# A nanobody against a winged helix-turn-helix protein

The starting design is a nanobody (VHH) that lies against the helices and adjoining loops of a winged helix-turn-helix domain-containing protein from Desulfosarcina.

Target sequence: MQSEPDKKIALKQLRQERRQSIKKATAAMKAQRKTIKAIEASLSNGAATVPEIAVRAGIPTDEALWFIATMKKYGQVVEEGKDGGYYRYTSIHAEAEDKKTGDRP

Starting nanobody: EVQLVESGGGLVQAGGSLRLSCVASGITISSDTMAWYRQPPGNERDWVATITPTTINYADSVKGRFTVSRDNAKNTLYLQMNSLEPEDTATYYCWDTSDAIWGQGTLVTVSS

Here is the predicted structure of the unmutated complex.
């Protein structure tokens, strides 16, 4: 059986593992945000299909499909008809670059 | 601190040529996915071209007239625009997909 010093070592290791997990999650969220912004940029002038989005954003088509499906689920894009065998998507957040606010919190 | 600065815009007659530059600082662009977009006056930004480490793709409206290239030694992205038409009039923006940033834009005006 392990002594009291072994409990302190185990707690220290758990804290280190927690820190590494937080770093990984933070890095993943940053990468997701960059990809979402690239997809939004690709949709700035209207609707596009997933293959078109992938080409414009410079990402693999299966990655674009995954992000579009997720963004649709959370209301960030909507389907806007079909072009051949693919749905066209448009962004709900396309106007951020020209926003001027009169007040700030 | 990452920054993209476009230059080379100006007034040119239809049929003419211009070369746009996008100088990057704070990042090395040699392996980045980068793009050119343009915003015609009073209109939304429109995709022009994307360059990845292995591919270059163009919008149909500019294919055969515009060429994207990069010079890794100068950390610069180029857009060579030939056979310019009045419909090419726009502010041209450099975009770095890897860092999700825009440049400030450079105005190109094509007169008939």
């Amino acid at each position: 059986m392990q002594s009291e010093p072994d409990k302190k070592i185990a707690l220290k290791q758990l804290r280190q593992e927690r820190r590494q997990s937080i770093k990984k999650a933070t890095a993943a969220m940053k990468a997701q945000r960059k990809t979402i912004k690239a997809i939004e940029a690709s949709l700035s002038n209207g609707a596009a299909t997933v293959p078109e989005i992938a080409v414009r954003a410079g990402i693999p088509t299966d990655e674009a499909l995954w992000f579009i499906a997720t963004m649709k689920k959370y209301g960030q894009v909507v389907e806007e008809g079909k072009d051949g065998g693919y749905y066209r998507y448009t962004s709900i957040h396309a106007e951020a670059e020209d926003k001027k606010t009169g007040d700030r919190p | 601190e990452v920054q993209l600065v476009e230059s080379g815009g100006g007034l040119v007659q239809a049929g003419g040529s211009l070369r746009l530059s996008c100088v990057a600082s704070g990042i090395t662009i040699s392996s980045d996915t980068m793009a050119w977009y343009r915003q015609p006056p009073g209109n939304e930004r429109d995709w022009v071209a994307t360059i990845t480490p292995t591919t270059i793709n163009y919008a149909d409206s500019v294919k055969g007239r515009f060429t994207v290239s990069r010079d890794n030694a100068k950390n610069t992205l180029y857009l060579q625009m030939n056979s310019l038409e009045p419909e090419d009039t726009a502010t041209y923006y450099c975009w770095d997909t890897s860092d999700a940033i825009w440049g400030q834009g450079t105005l190109v005006t094509v007169s008939s």

Residues are numbered sequentially along each chain, not by an antibody scheme. All structures and binding effects here come from computation rather than measurement.

The nanobody's CDR3 covers a target helix bearing K34, K37, A38 and A41. Its framework residues Y37, E44, R45, D46 and W102 meet the target between A41 and N45. Framework W47, with CDR1 and CDR2, reaches target V55, R56 and G58. Each design adds mutations to the working design, the best so far, and is compared with it.

## The CDR loops

Q: What does I56T/T97N do? Binder I56 has no steady target contact, and T97 rests against target A38.

A: Predicted binding is essentially unchanged, so neither mutation is kept. T56 stays out of contact. N97 still meets A38 and hydrogen-bonds to the target's A57 backbone, but binder T33 loses target G58, which may offset the gain.

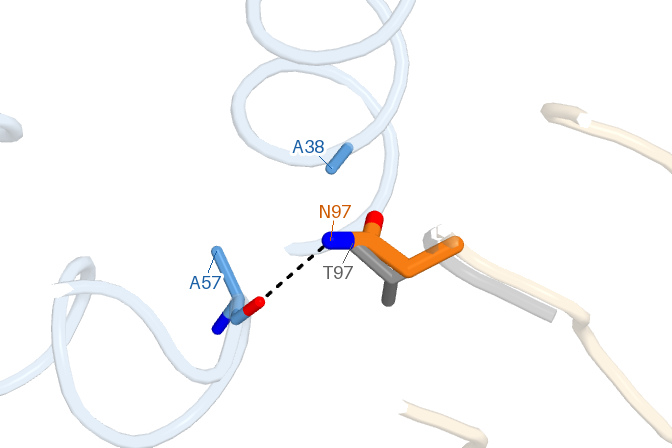
T97N near target A38 and A57, with the old side chain gray, the new one orange and target residues blue. Throughout, dashed lines are the polar contacts of just the one model drawn; only those that persist from model to model count as bonds in the text.

Q: How does T50N/D99N fare? Binder T50 lies against target R56 and hydrogen-bonds to its backbone, while D99 forms a salt bridge with target K34.

A: The pair is predicted to impair binding and is dropped. No reliable pose emerges. Asparagine changes the bonding geometry at 50 and removes the charge at 99, and either could matter.

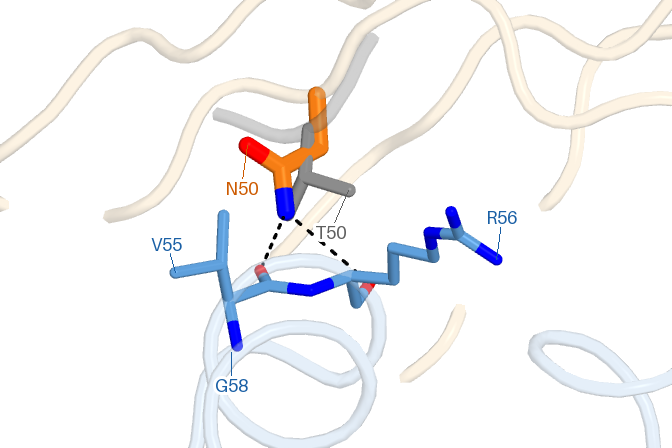
T50N beside target V55, R56 and G58.

Q: What about S98Y/A100Y? The backbone of binder S98 hydrogen-bonds to target K34, and A100 sits against target K34 and K37.

A: This design is inferior by the score and is set aside. Its placement is uncertain, but two large rings may crowd a loop that runs close to the helix.

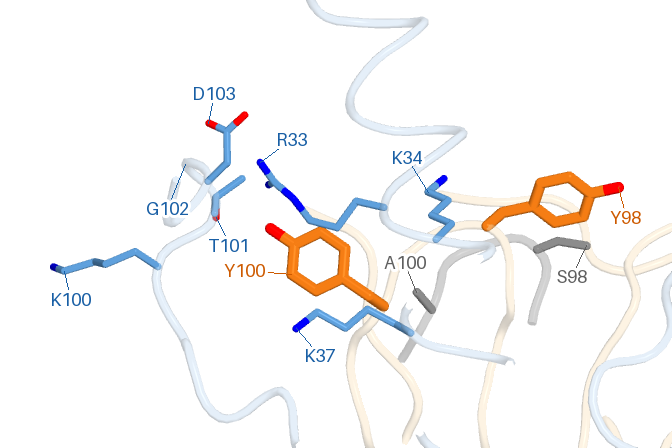
S98Y/A100Y with target R33, K34, K37 and the stretch from K100 to D103.

Q: What follows from T50L, which replaces the threonine bonded to the target's R56 backbone?

A: Predicted binding is sharply reduced, and T50 stays. The model cannot place the variant with confidence. Leucine is bulkier and has no hydroxyl, so it probably both fits poorly and leaves the backbone without its partner.

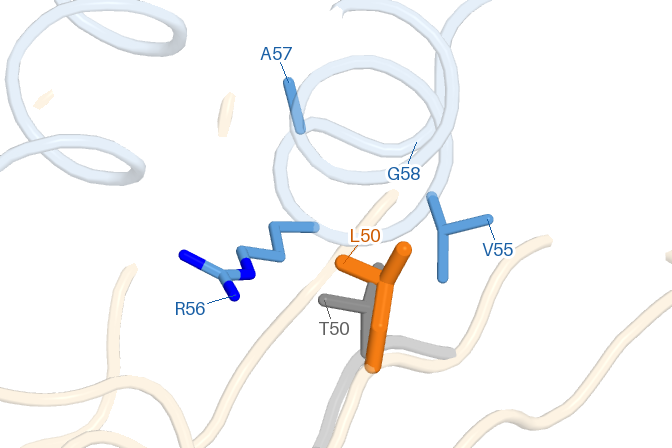
T50L laid onto the earlier design's pose, near target V55, R56, A57 and G58.

Q: How does A100E compare, with glutamate replacing the alanine against target K34 and K37?

A: It is computed to be strongly unfavorable and is discarded, with no dependable pose. Nearby lysines might seem to invite an acid, but the space may suit only a small side chain.

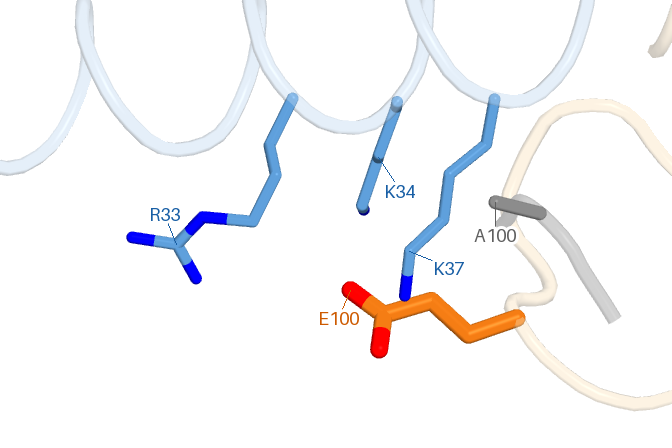
A100E laid onto the earlier design's pose, near target R33, K34 and K37.

Q: What does M34A/D99L change? Binder M34 makes no steady target contact, and D99 pairs with target K34.

A: Predicted binding stays about level, and the working design stands. Neither new residue holds a target contact, and binder T33 loses target G58. The salt bridge seems dispensable here, perhaps because water competes well for exposed charges.

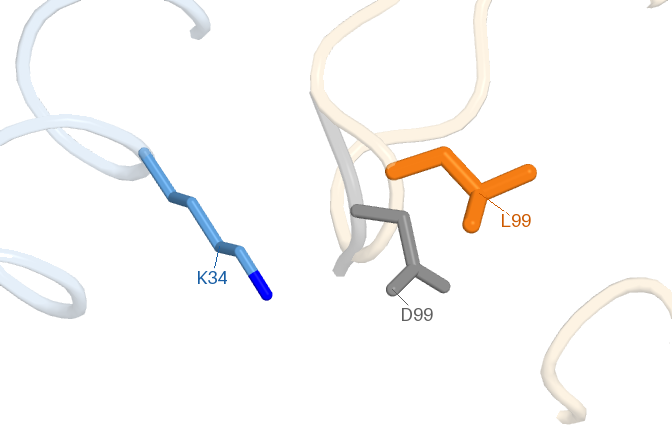
D99L beside target K34.

## The helix face and its neighbors

Q: What happens with W95Y? The binder's tryptophan covers target K37, A38 and A41.

A: The mutation is predicted to improve binding and enters the working design. Y95 retains only A41, and binder T33 loses target G58, so the contacts do not explain the gain. A smaller ring may sit more easily against the helix.

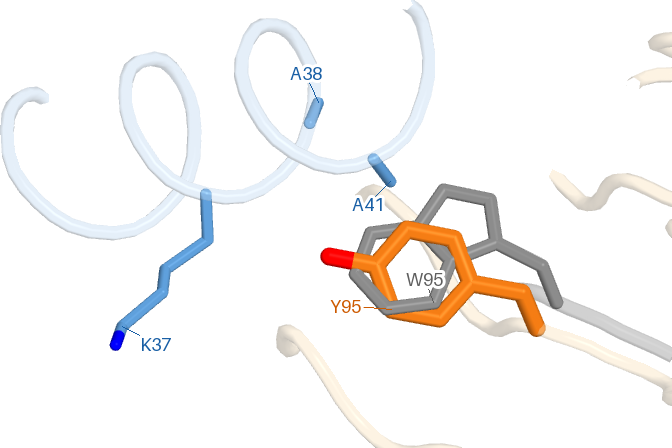
W95Y against target K37, A38 and A41.

Q: With Y95 in place, what does T50L do at the binder's contact with target R56?

A: It is again predicted to impair binding severely and is rejected. No trustworthy pose results, consistent with a need for threonine's size or hydroxyl in both backgrounds.

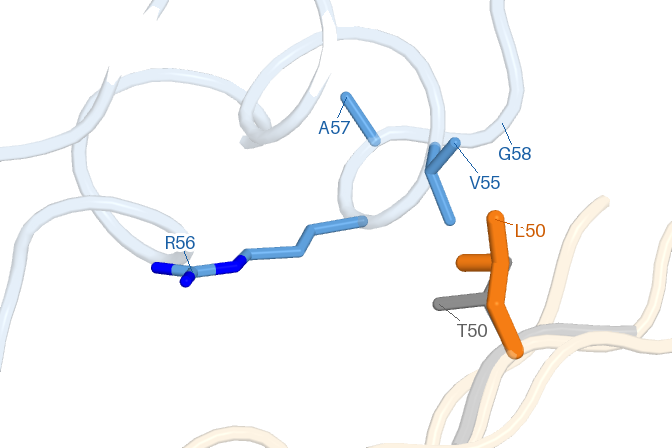
T50L laid onto the earlier design's pose, with target V55 through G58.

Q: How does N57S/S98R turn out? Binder N57 leans on target V55, and S98 now only grazes target K34.

A: The design is far inferior by the score and is dropped. Its binding mode is unresolved. Serine may fall short of V55, or arginine may be repelled by the lysine-rich helix.

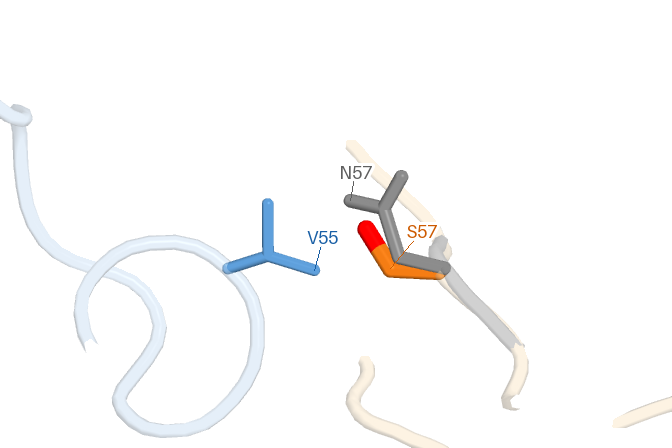
N57S laid onto the earlier design's pose, beside target V55.

Q: What is the effect of T97Y, where the binder's threonine meets target A38?

A: Predicted binding is greatly reduced, so T97 remains. There is no convincing pose, and the ring is plausibly too large for the space between target A38 and A57.

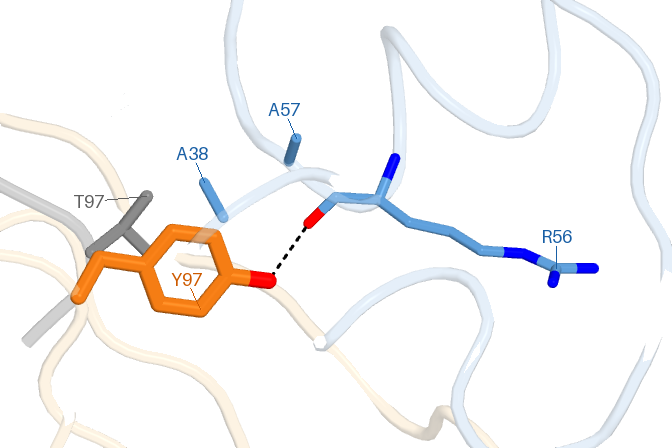
T97Y near target A38, R56 and A57.

Q: And Y95L, replacing the binder ring that rests on target A41?

A: This is computed to be highly unfavorable and is not kept. L95 hardly reaches A41. Binder E44 and D46 also lose target N45, and binder A100 loses target K37. A flat ring may cover these helix residues better and help seat the whole nanobody.

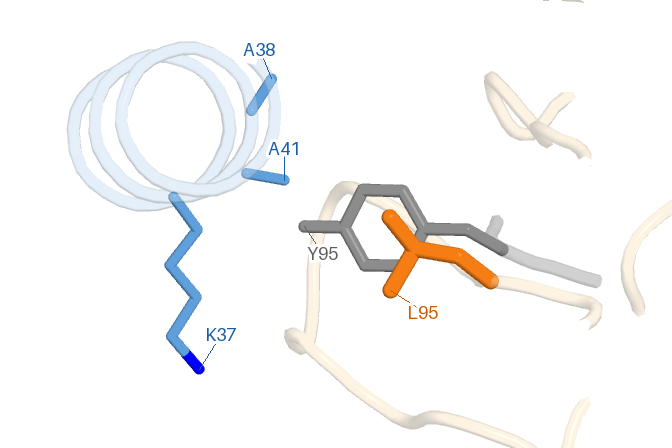
Y95L facing target K37, A38 and A41.

Q: What comes of T97N/S98T? Binder T97 contacts target A38, and S98 brushes target K34.

A: Predicted binding is improved, and both mutations join the working design. N97 keeps A38 and hydrogen-bonds to the backbone of target R56 and A57. T98 still only brushes K34, while binder Y95 gains A38. The amide's bonds are a plausible cause, though the pair does not isolate them, and T97N with I56T earlier brought no predicted gain.

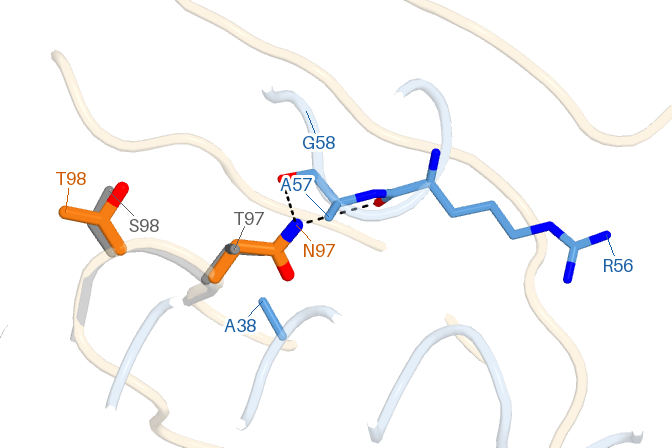
T97N/S98T with target A38, R56, A57 and G58.

## Positions 95 and 97

Q: What does Y95F/N97K do? Binder Y95 covers target A38 and A41, while N97 meets A38 and bonds to the target's R56 and A57 backbone.

A: The pair is predicted to impair binding greatly and is discarded. No reliable pose is found. A long, charged lysine could hardly reproduce the amide's bonds, but this design cannot separate that from the loss of tyrosine's hydroxyl.

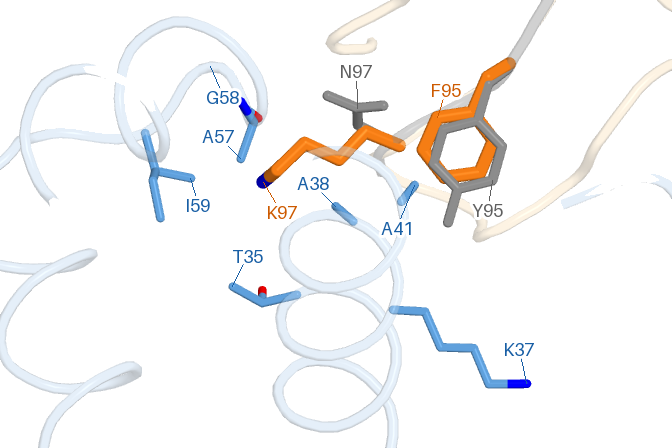
Y95F/N97K laid onto the earlier design's pose, near target K37, A38, A41, A57 and G58.

Q: How does Y95W compare, returning tryptophan to the position over target A38 and A41?

A: It is much inferior by the score, and Y95 stays. W95 holds only A38, and binder N97 loses both A38 and its bond to target R56. The larger ring appears to disturb its neighbor.

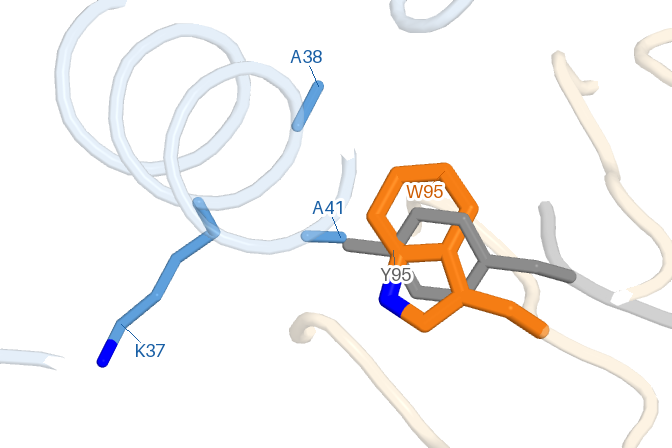
Y95W against target K37, A38 and A41.

Q: What about Y95W/N97A, which replaces both the ring over target A38 and A41 and the amide bonded to target R56 and A57?

A: Predicted binding is again steeply reduced, and neither mutation is retained. W95 meets only A38, and A97 makes just a faint contact with target K34. Binder Y37 gains a bond to the target's A41 backbone, but binder A100 loses K34. Making room at 97 does not seem to rescue tryptophan.

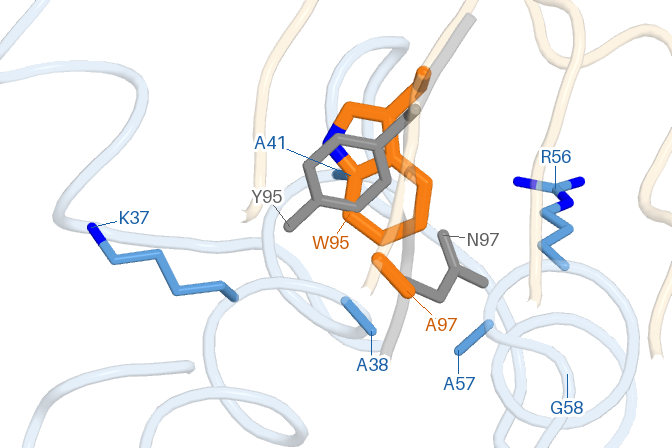
Y95W/N97A with target K37, A38, A41, R56, A57 and G58.

## Around target K34, G58 and the helix

Q: What results from T98S/D99E? Binder T98 lightly touches target K34, and D99 forms a salt bridge with it.

A: Predicted binding is about the same, so the working design stays. S98 keeps the light contact and E99 keeps the bridge. Both conservative changes seem tolerated, which hints that N97 mattered more than T98 in their shared predicted gain.

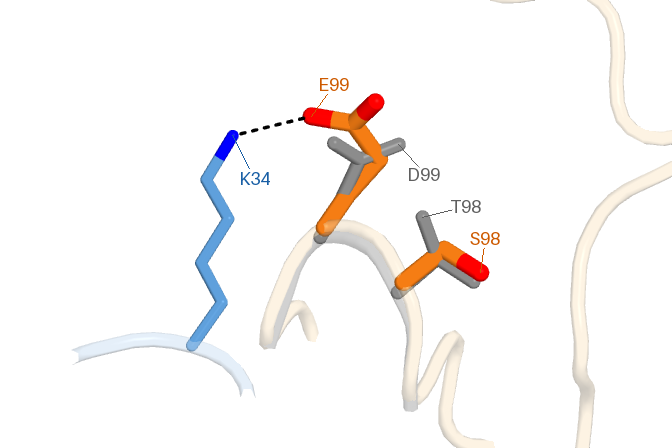
T98S/D99E beside target K34.

Q: How does T33N/Y95F fare? Binder T33 skims target A57 and G58, and Y95 lies over target A38 and A41.

A: The pair is computed to be favorable and is carried forward. N33 settles against G58 and hydrogen-bonds to its backbone, which glycine leaves accessible. F95 keeps both alanines, suggesting the hydroxyl is unnecessary. Binder N97 trades its A57 bond for close contact with that residue. Neither mutation can take sole credit, but lysine now looks the likelier problem in Y95F/N97K.

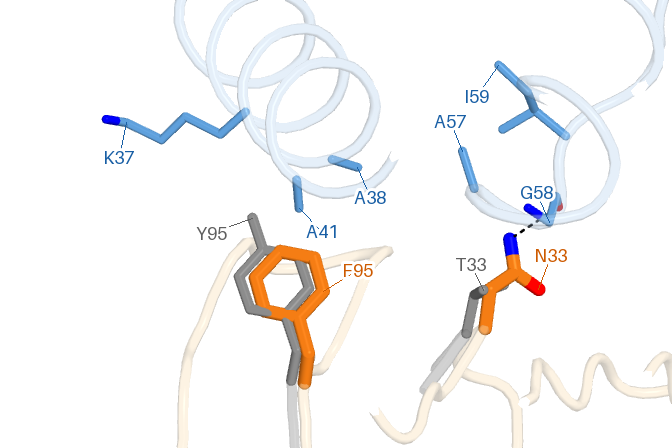
T33N/Y95F with target K37, A38, A41, A57, G58 and I59.

Q: What does T50D do to the binder position that hydrogen-bonds to the backbone of target R56?

A: It is predicted to impair binding heavily, and T50 is retained. The pose is uncertain. Despite the nearby arginine, threonine's bonding partner is the backbone, and a carboxylate cannot donate a hydrogen bond as a hydroxyl can.

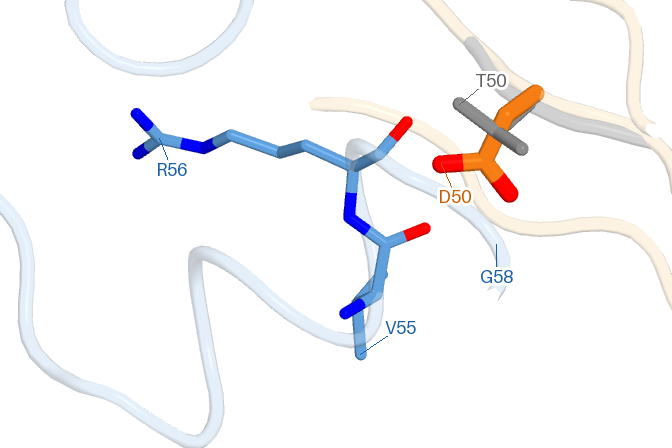
T50D laid onto the earlier design's pose, near target V55, R56 and G58.

Q: What is the outcome of F95L/D99A? Binder F95 covers target A38 and A41, and D99 pairs with target K34.

A: The design is inferior by the score and is dropped. L95 only grazes A41, A99 only grazes K34, and binder D46 loses target N45. Given the earlier Y95L and M34A/D99L designs, the missing ring is the likelier cause.

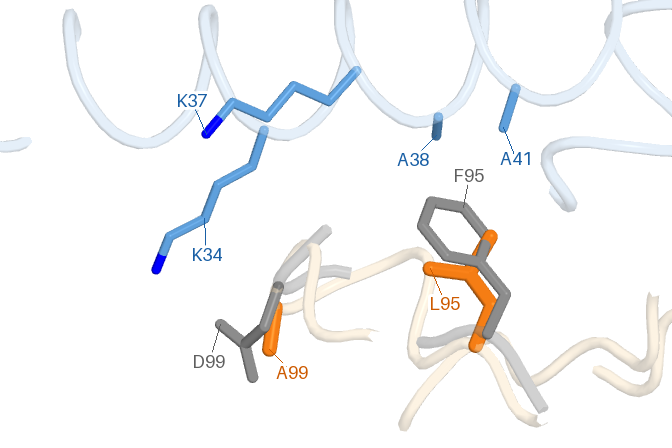
F95L/D99A with target K34, K37, A38 and A41.

## What the target wants

The best design carries T33N/W95F/T97N/S98T. It is far superior to the start by the score, and its interface is predicted with confidence.

Final nanobody: EVQLVESGGGLVQAGGSLRLSCVASGITISSDNMAWYRQPPGNERDWVATITPTTINYADSVKGRFTVSRDNAKNTLYLQMNSLEPEDTATYYCFDNTDAIWGQGTLVTVSS

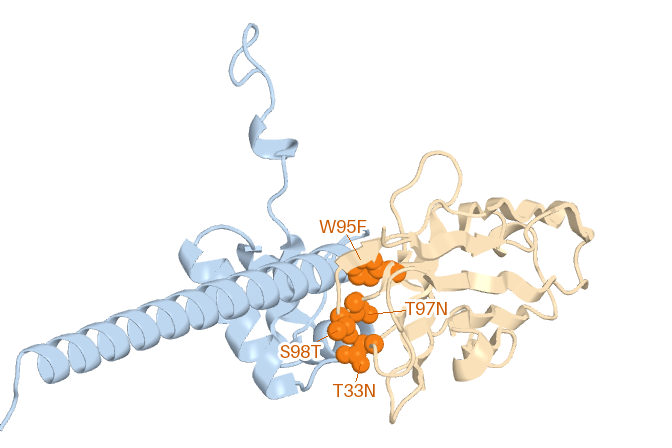
The whole final complex, with the target pale blue, the binder pale orange and side chains that differ from the start as orange spheres.

The predictions favor a single aromatic ring, phenylalanine or tyrosine, at binder position 95 over target A38 and A41. They also favor compact, neutral hydrogen-bonding residues along the target backbone: T50 and N97 at R56, and N33 at G58, although both asparagines arrived with other mutations. Binder position 100 appears to need a small side chain against target K34 and K37. Position 98 accepts serine or threonine, and the salt bridge from 99 seems optional.

Framework Y37, E44, R45, D46, W47 and W102 supply the remaining broad contact, but were never varied. The predictions argue against leucine or tryptophan at 95, tyrosine at 97, glutamate at 100 and every replacement tried for T50. Although this target surface is rich in positive charge, fit and backbone hydrogen bonds appear to count for more than added acids.